The site on this target, a bacterial NIPSNAP domain-containing protein, poses a mixed chemical problem. Small hydrophobic side chains and exposed backbone lie between charged helical residues, so a binder has to cover the greasy surface without stranding the polar groups around it.

Target sequence: MLRVIHAYHVKPGIDEEAFVEWLDSQLDEVTRRFGCVGRKTWVFLDGFEGTYDRHKDIRRPRYLNEAFWVGEEAANNFRQWLLSPEGEPLRRRWFDSITDHTVLRYVDYEPARVVTDD

Starting nanobody: QVQLVESGGGLVQAGGSLRLSCTASGRLSDSVVMAWFRQAPGKEREFLATVYWSDGKAYYMDSVKGRFTISRDKGKNTVYLQMDSLKPEDTAVYYCTAAYPDSSSRQYWGQGTQVTVSS

Here is the predicted structure of the unmutated complex.
């Protein structure tokens, strides 16, 4: 299963709550067409550095959009749709409204195995 | 714990049809997403189609849209892939998967079934 995370802040001057609610609803509808297994918007609570007894002045993402996909190709097809004319209205409003945008992709950890029965 | 077993593969002539089945040995929750993938020799695994277990809604990649139909039968605990208008390039091992929407990354795969399309 592929996990894709969009970390971001909302640009100054945009109604942040209205934008995040709109994006959350749009992504729920659209990603379902491309084999999204589930998704959620997360809001930053707090964070720690190092060994949990250190503090640094690090700007942290305000929001995460987390999505799980049946495979990498499914997530790639969604990205291709976003880049197409059909996806442009969503892509434009989404990416023009945010700053400090980072996309991270994760797969399941599969350690080297000597013996495993799944 | 879920085990998936694919069946219905075989040899077929170009233009022919096959129906693949994927039967789960354990209980599937309504939130499960079922999908078919294939992998041809020397190629990366390809996502084909998905069906949502709860409502039976199905979605297809462009490569198979109009030729393949994914469906599910809750009573038989089974997902199907009806493949019509088969082409030699559809030759691959076909895999069924069941994925759960939670963050635990629970996803189960079948062993695969071979489909060979002769010209």
């Amino acid at each position: 299963m592929l996990r894709v995370i969009h970390a971001y802040h909302v640009k100054p001057g945009i109604d942040e709550e209205a934008f995040v609610e709109w994006l959350d609803s749009q992504l729920d509808e659209v990603t379902r067409r491309f084999g999204c297994v589930g998704r959620k918007t997360w809001v930053f609570l707090d964070g720690f550095e190092g060994t949990y007894d250190r503090h640094k002045d690090i700007r942290r993402p305000r929001y995460l959009n987390e999505a799980f996909w049946v495979g990498e190709e499914a997530a790639n097809n969604f990205r291709q749709w976003l880049l197409s004319p059909e996806g442009e209205p969503l892509r434009r409003r989404w990416f023009d409204s945010i700053t400090d945008h980072t996309v991270l992709r994760y797969v399941d950890y599969e350690p080297a195995r000597v013996v495993t029965d799944d | 714990q879920v085990q998936l077993v694919e069946s219905g593969g075989g040899l077929v002539q170009a233009g022919g049809s096959l129906r693949l089945s994927c039967t789960a040995s354990g209980r599937l929750s309504d939130s499960v997403v079922m999908a078919w993938f294939r992998q041809a020799p020397g190629k990366e695994r390809e996502f084909l189609a998905t069906v949502y277990w709860s409502d039976g809604k199905a979605y297809y990649m462009d490569s198979v849209k109009g030729r393949f139909t994914i469906s599910r039968d809750k009573g038989k605990n089974t997902v199907y892939l009806q493949m019509d208008s088969l082409k030699p390039e559809d030759t691959a091992v076909y895999y069924c998967t069941a994925a759960y929407p939670d963050s635990s990354s629970r996803q189960y795969w079948g062993q695969g079934t071979q489909v060979t399309v002769s010209s």

Residues are numbered sequentially along each chain, without an antibody scheme. All structures and effects come from computer prediction, and real binding may differ. Each round mutates the template, meaning the best binder so far, and is judged against it.

## Round 1: position 99

The first mutation is alanine 99 to leucine, in CDR3, where the methyl group rests on the target's Val37. It is predicted to be detrimental to binding. Leucine reaches target Met1 and Val70 as well, but the binder shifts and its Thr50 leaves target Gly35. The space probably cannot take the extra bulk.

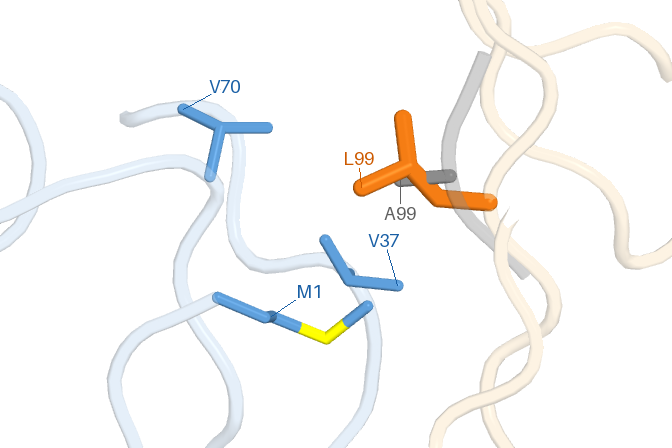
Alanine 99 to leucine beside Met1, Val37 and Val70, with the old side chain gray, the new one orange and target residues blue. Each close-up shows one of several predicted models, with close polar atoms joined by dashes; the text goes by what most predictions agree on, which may be fewer bonds.

## Round 2: position 59

Tyrosine 59 to tryptophan alters a CDR2 ring lying against the target's Arg32 and Arg33. The interface is expected to weaken. No reliable binding pose emerges, perhaps because the larger ring fits poorly against the arginines.

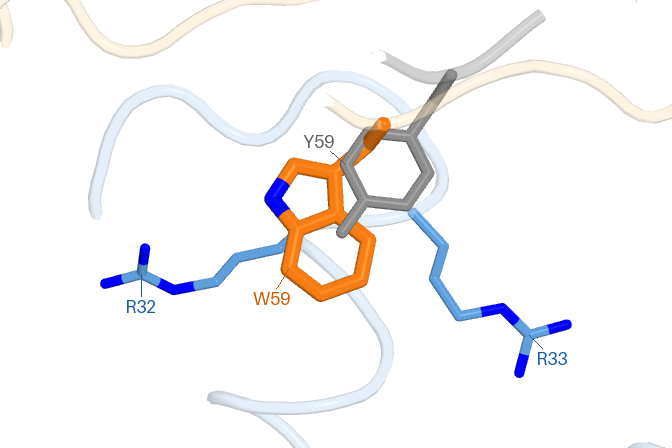
Tyrosine 59 to tryptophan, with target Arg32 and Arg33.

## Round 3: positions 33 and 103

Valine 33 to arginine comes with serine 103 to glutamine. The CDR1 valine touches target Val37, and the CDR3 serine's backbone hydrogen-bonds to target Arg3. The pair is predicted to leave a far poorer binder, with no dependable pose. A charge on hydrophobic surface may be responsible, but the mutations are not separated.

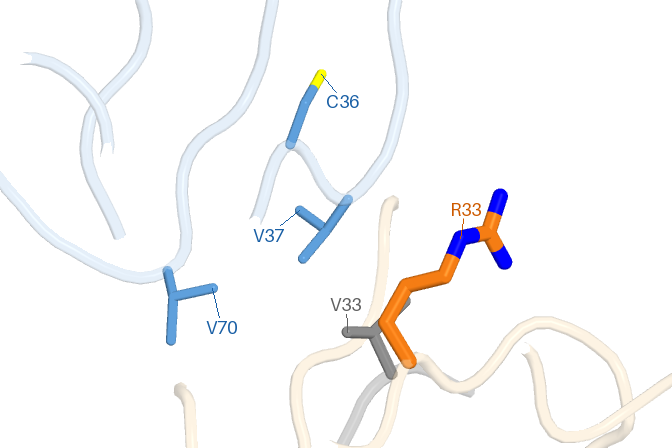
Valine 33 to arginine, with target Cys36, Val37 and Val70.

## Round 4: positions 32 and 100

Valine 32 to isoleucine is paired with tyrosine 100 to alanine. The CDR1 valine has no stable target contact, and the CDR3 tyrosine only grazes target Met1 and Val37. Predicted affinity improves, and both mutations enter the template. Neither adds a contact, and the binder's Ser103 and Ser105 lose hydrogen bonds, so the contacts do not explain the gain.

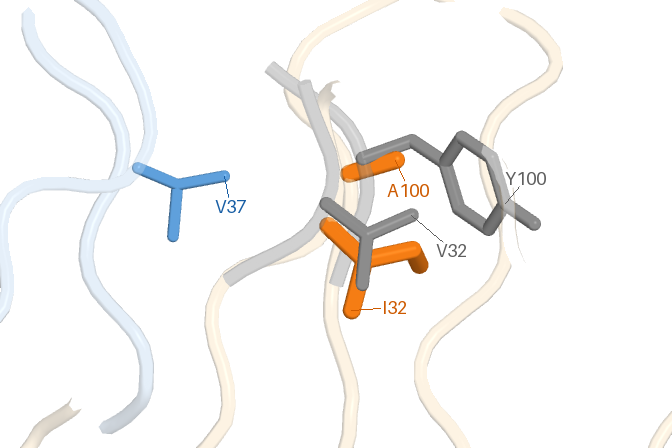
Valine 32 to isoleucine and tyrosine 100 to alanine, with target Val37.

## Round 5: positions 33 and 99

Valine 33 to phenylalanine and alanine 99 to asparagine replace two residues resting on target Val37. The modelled binder grips far more loosely than the template and has no trustworthy pose. Both side chains grow, so crowding by either is plausible.

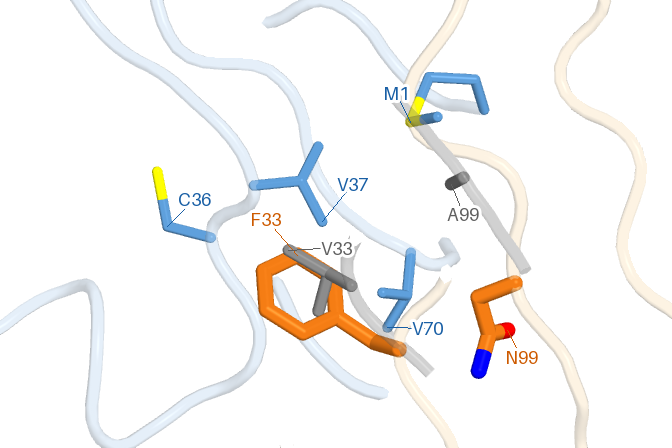
Valine 33 to phenylalanine and alanine 99 to asparagine, with target Met1, Cys36, Val37 and Val70.

## Round 6: position 100

Alanine 100 to proline changes a residue that just brushes target Met1 and Val37. The predicted effect is weaker binding. Proline settles against Met1, but the binder's Pro101 comes off Val37, suggesting that consecutive prolines constrain the loop unfavorably.

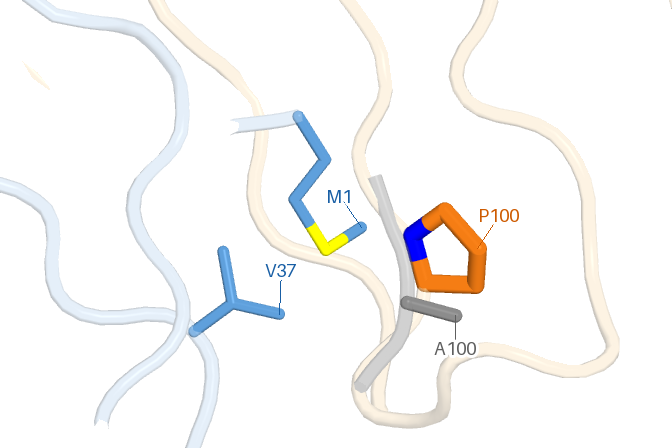
Alanine 100 to proline, with target Met1 and Val37.

## Round 7: position 59

Tyrosine 59 to glutamate puts an acid where the ring meets target Arg32 and Arg33. This is predicted to harm binding. Glutamate touches Arg33 without a salt bridge, the binder's Lys57 approaches the like-charged Arg32, and its Tyr52 loses a hydrogen bond to that arginine's backbone. Opposite charge apparently cannot replace the ring's packing.

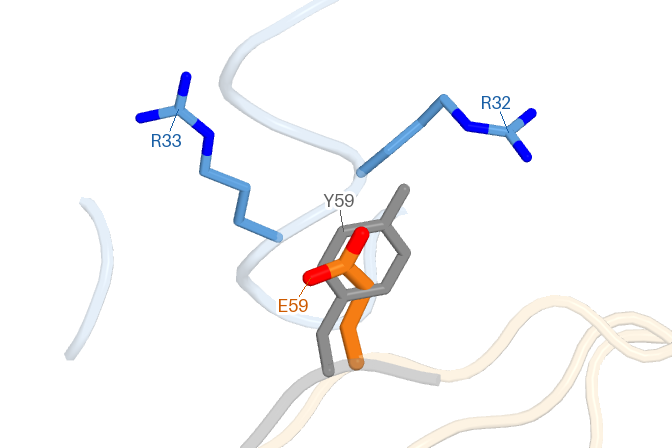
Tyrosine 59 to glutamate, with target Arg32 and Arg33.

## Round 8: position 59

Tyrosine 59 to glutamine offers the same target arginines a neutral amide. The computed interface becomes weaker. Glutamine lies against target Arg33, Phe34 and Gly35 but misses Arg32, and a template salt bridge between framework Arg45 and target Glu73 disappears. The tyrosine may help seat the whole binder.

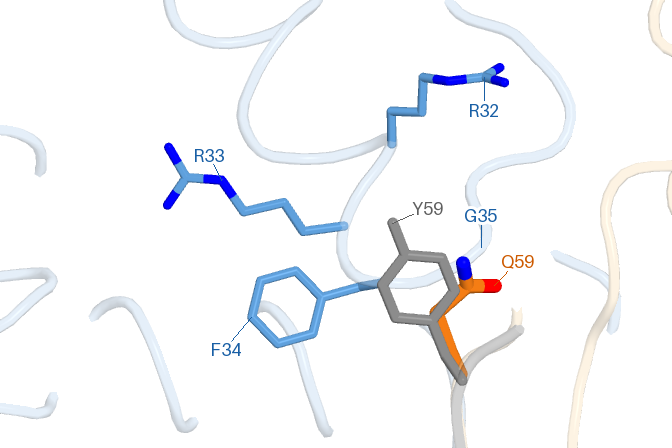
Tyrosine 59 to glutamine, with target Arg32, Arg33, Phe34 and Gly35 and the old binder laid onto the new pose.

## Round 9: positions 33 and 101

Valine 33 to phenylalanine now accompanies proline 101 to serine in CDR3; both original residues contact target Val37. The prediction is a much poorer binder that cannot be placed with confidence. Added bulk or a loosened loop could each be the cause.

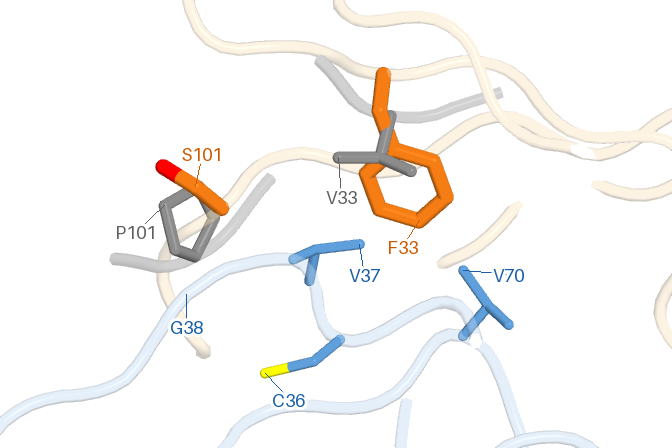
Valine 33 to phenylalanine and proline 101 to serine, with target Cys36, Val37, Gly38 and Val70.

## Round 10: position 52

Tyrosine 52 to glutamine removes a CDR2 ring that lies on target Arg32 and hydrogen-bonds to the backbone of Arg32 and Cys36. Predicted affinity is compromised. Glutamine makes a hydrogen bond to Arg32, but the backbone bonds go, as do the salt bridges of binder Arg45 and Asp55. Tyrosine's reach and hydroxyl placement probably matter.

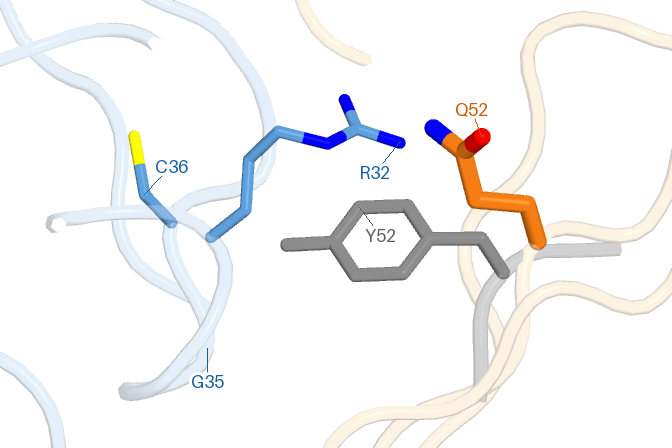
Tyrosine 52 to glutamine, with target Arg32, Gly35 and Cys36.

## Round 11: position 31

Serine 31 to aspartate changes a CDR1 residue with no lasting target contact. The binder is expected to grip more tightly, and Asp31 joins the template. It makes no lasting contact either, so the reason is unclear.

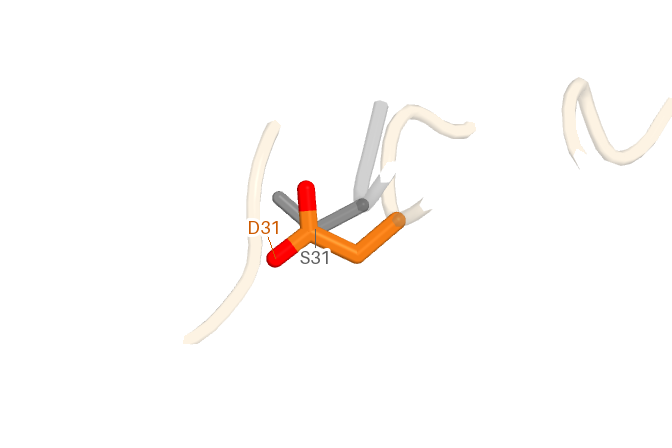
Serine 31 to aspartate, with no target residue near enough to draw.

## Round 12: positions 52 and 55

Tyrosine 52 to tryptophan comes with aspartate 55 to glycine. In CDR2, the tyrosine binds the backbone of target Arg32 and Cys36, and the aspartate forms a salt bridge with Arg32. Predicted binding gets far weaker, with no credible pose. Tryptophan lacks the hydroxyl and glycine may loosen the loop; either could contribute.

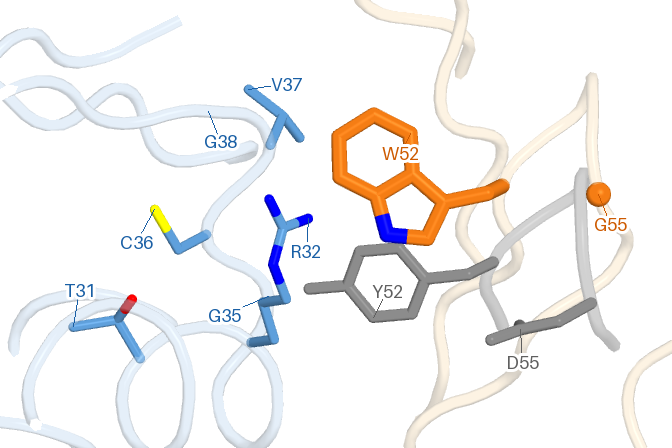
Tyrosine 52 to tryptophan and aspartate 55 to glycine, with the target stretch around Arg32 and Cys36.

## Round 13: position 55

Aspartate 55 to serine alone tests the salt bridge with target Arg32. It is predicted to be roughly neutral for binding, and the template keeps aspartate. Serine holds no steady contact, so the bridge seems to contribute little, perhaps because water competes for it.

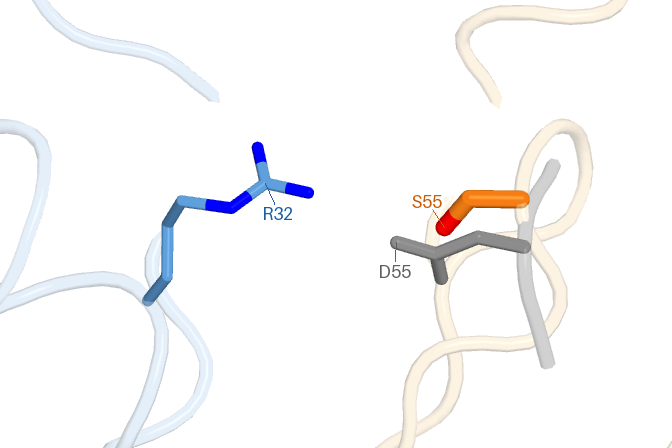
Aspartate 55 to serine, with target Arg32.

## Round 14: position 59

Tyrosine 59 to histidine sets a smaller ring by target Arg32 and Arg33. The modelled interface becomes far weaker. Histidine hydrogen-bonds to Arg33's backbone and touches Phe34 but leaves Arg32, while framework Phe37 and Arg45 lose target Glu73. Aromatic character alone is apparently insufficient.

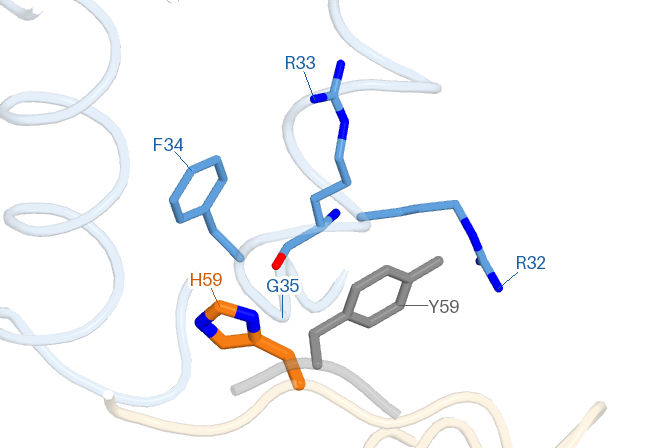
Tyrosine 59 to histidine, with target Arg32, Arg33, Phe34 and Gly35.

## Round 15: position 100

Alanine 100 to tyrosine restores the original residue at a position skimming target Met1 and Val37. This is predicted to leave a poorer binder. Binder Ser103 regains its bond to target Arg3, but Ala35, Phe37 and Arg45 lose packing on target Val70 or Glu73. The reversal shows that alanine contributes in its own right, possibly by letting the binder seat better.

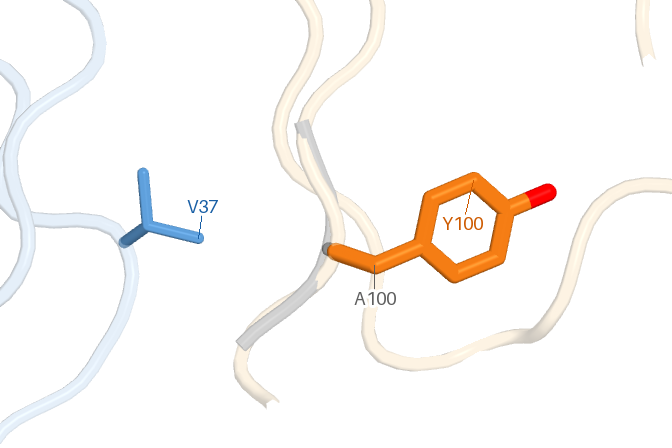
Alanine 100 to tyrosine, with target Val37.

## Round 16: positions 52 and 103

Tyrosine 52 to arginine is combined with serine 103 to tyrosine. Tyr52 engages target Arg32 and Cys36, while Ser103 has no stable contact in this template. Predicted affinity falls sharply. Arg52 sits near the like-charged Arg32, binder Asp55 loses its salt bridge, and Tyr103 only skims target Arg3, Trp42 and Glu66. Repulsion is a likely cause, though it is not isolated.

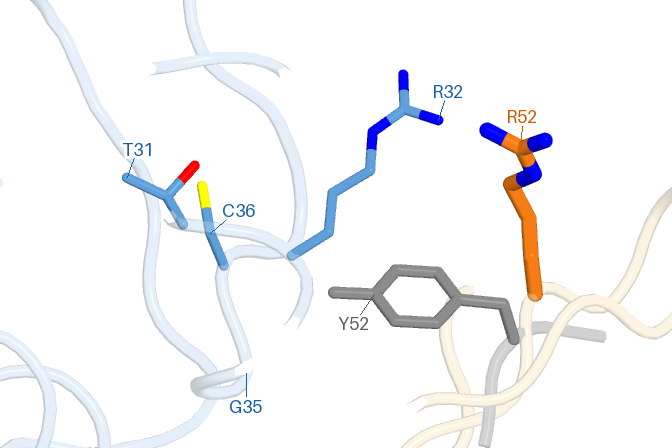
Tyrosine 52 to arginine, with target Thr31, Arg32, Gly35 and Cys36.

## Round 17: positions 97 and 99

Threonine 97 to isoleucine and alanine 99 to glycine both fall in CDR3. The threonine has no persistent target contact, and the alanine rests on target Val37. The binder is expected to grip far more loosely. Isoleucine reaches target Val70, but glycine hardly meets Met1 or Val37. The missing methyl, added flexibility or isoleucine's bulk could be responsible.

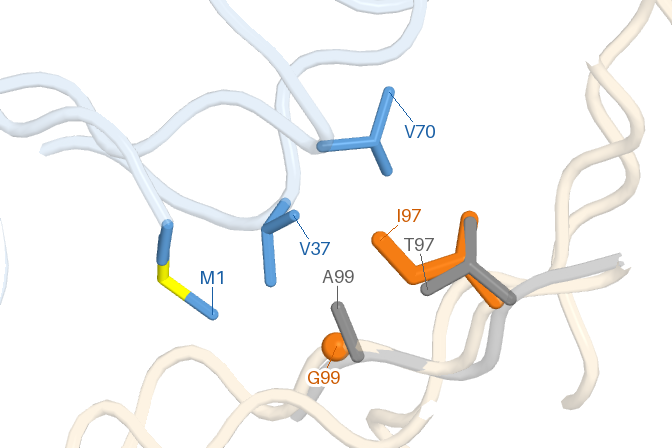
Threonine 97 to isoleucine and alanine 99 to glycine, with target Met1, Val37 and Val70.

## Round 18: position 107

Glutamine 107 to glutamate alters a CDR3 residue that touches target Met1 and hydrogen-bonds to the backbone of Met1 and Val70. Predicted binding gets stronger, and the mutation is kept. Glutamate retains the Met1 bond and lies against Val70, where binder Thr97 and Trp109 replace Ala35 and Phe47; Pro101 also reaches target Gly38. The acid may suit the positive amino terminus at Met1, an advantage that could vanish if the natural chain starts earlier.

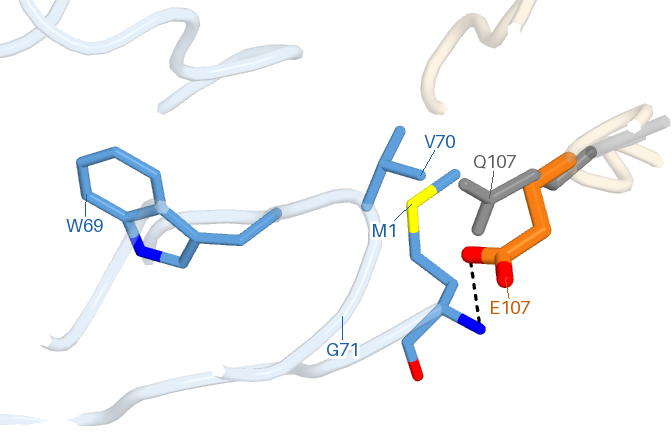
Glutamine 107 to glutamate, with target Met1, Trp69, Val70 and Gly71.

## What the target favors

The best design carries Asp31, Ile32, Ala100 and Glu107. It is predicted to bind far better than the starting nanobody, with a confidently modelled interface.

Final sequence: QVQLVESGGGLVQAGGSLRLSCTASGRLSDDIVMAWFRQAPGKEREFLATVYWSDGKAYYMDSVKGRFTISRDKGKNTVYLQMDSLKPEDTAVYYCTAAAPDSSSREYWGQGTQVTVSS

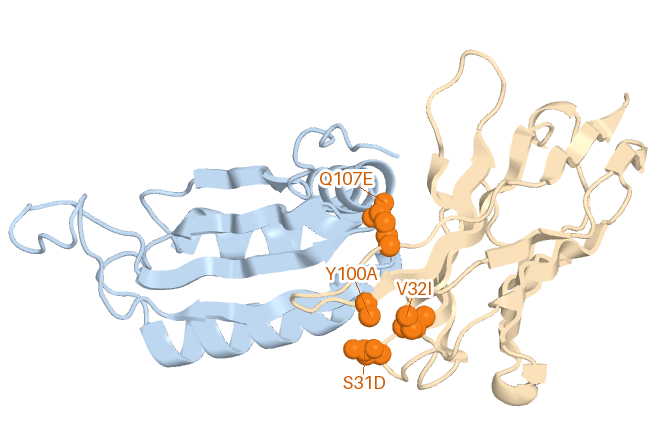
The final complex, with the target pale blue, the binder pale orange and side chains that differ from the start as orange spheres.

The predictions favor tyrosines at binder positions 52 and 59, against target Arg32 and Arg33, with Tyr52 also bonding to the backbone of Arg32 and Cys36. Every replacement tried does worse, whereas Asp55 can give way to serine.

Over target Val37, they favor compact nonpolar residues: Val33, Ala99 and Pro101, although positions 33 and 101 are tested only in pairs. Beside these, alanine suits position 100, and glutamate at 107 suits target Met1. Aspartate at 31 helps for unexplained reasons, and Ile32 is never tested alone. Framework Phe37, Arg45, Phe47, Met61 and Trp109 cover target Phe34, Val70, Glu73, Ala74 and Asn77 and remain unvaried.

The predictions argue against added bulk over target Val37, tyrosine or proline at binder position 100 and, more tentatively, positive charge beside target Arg32.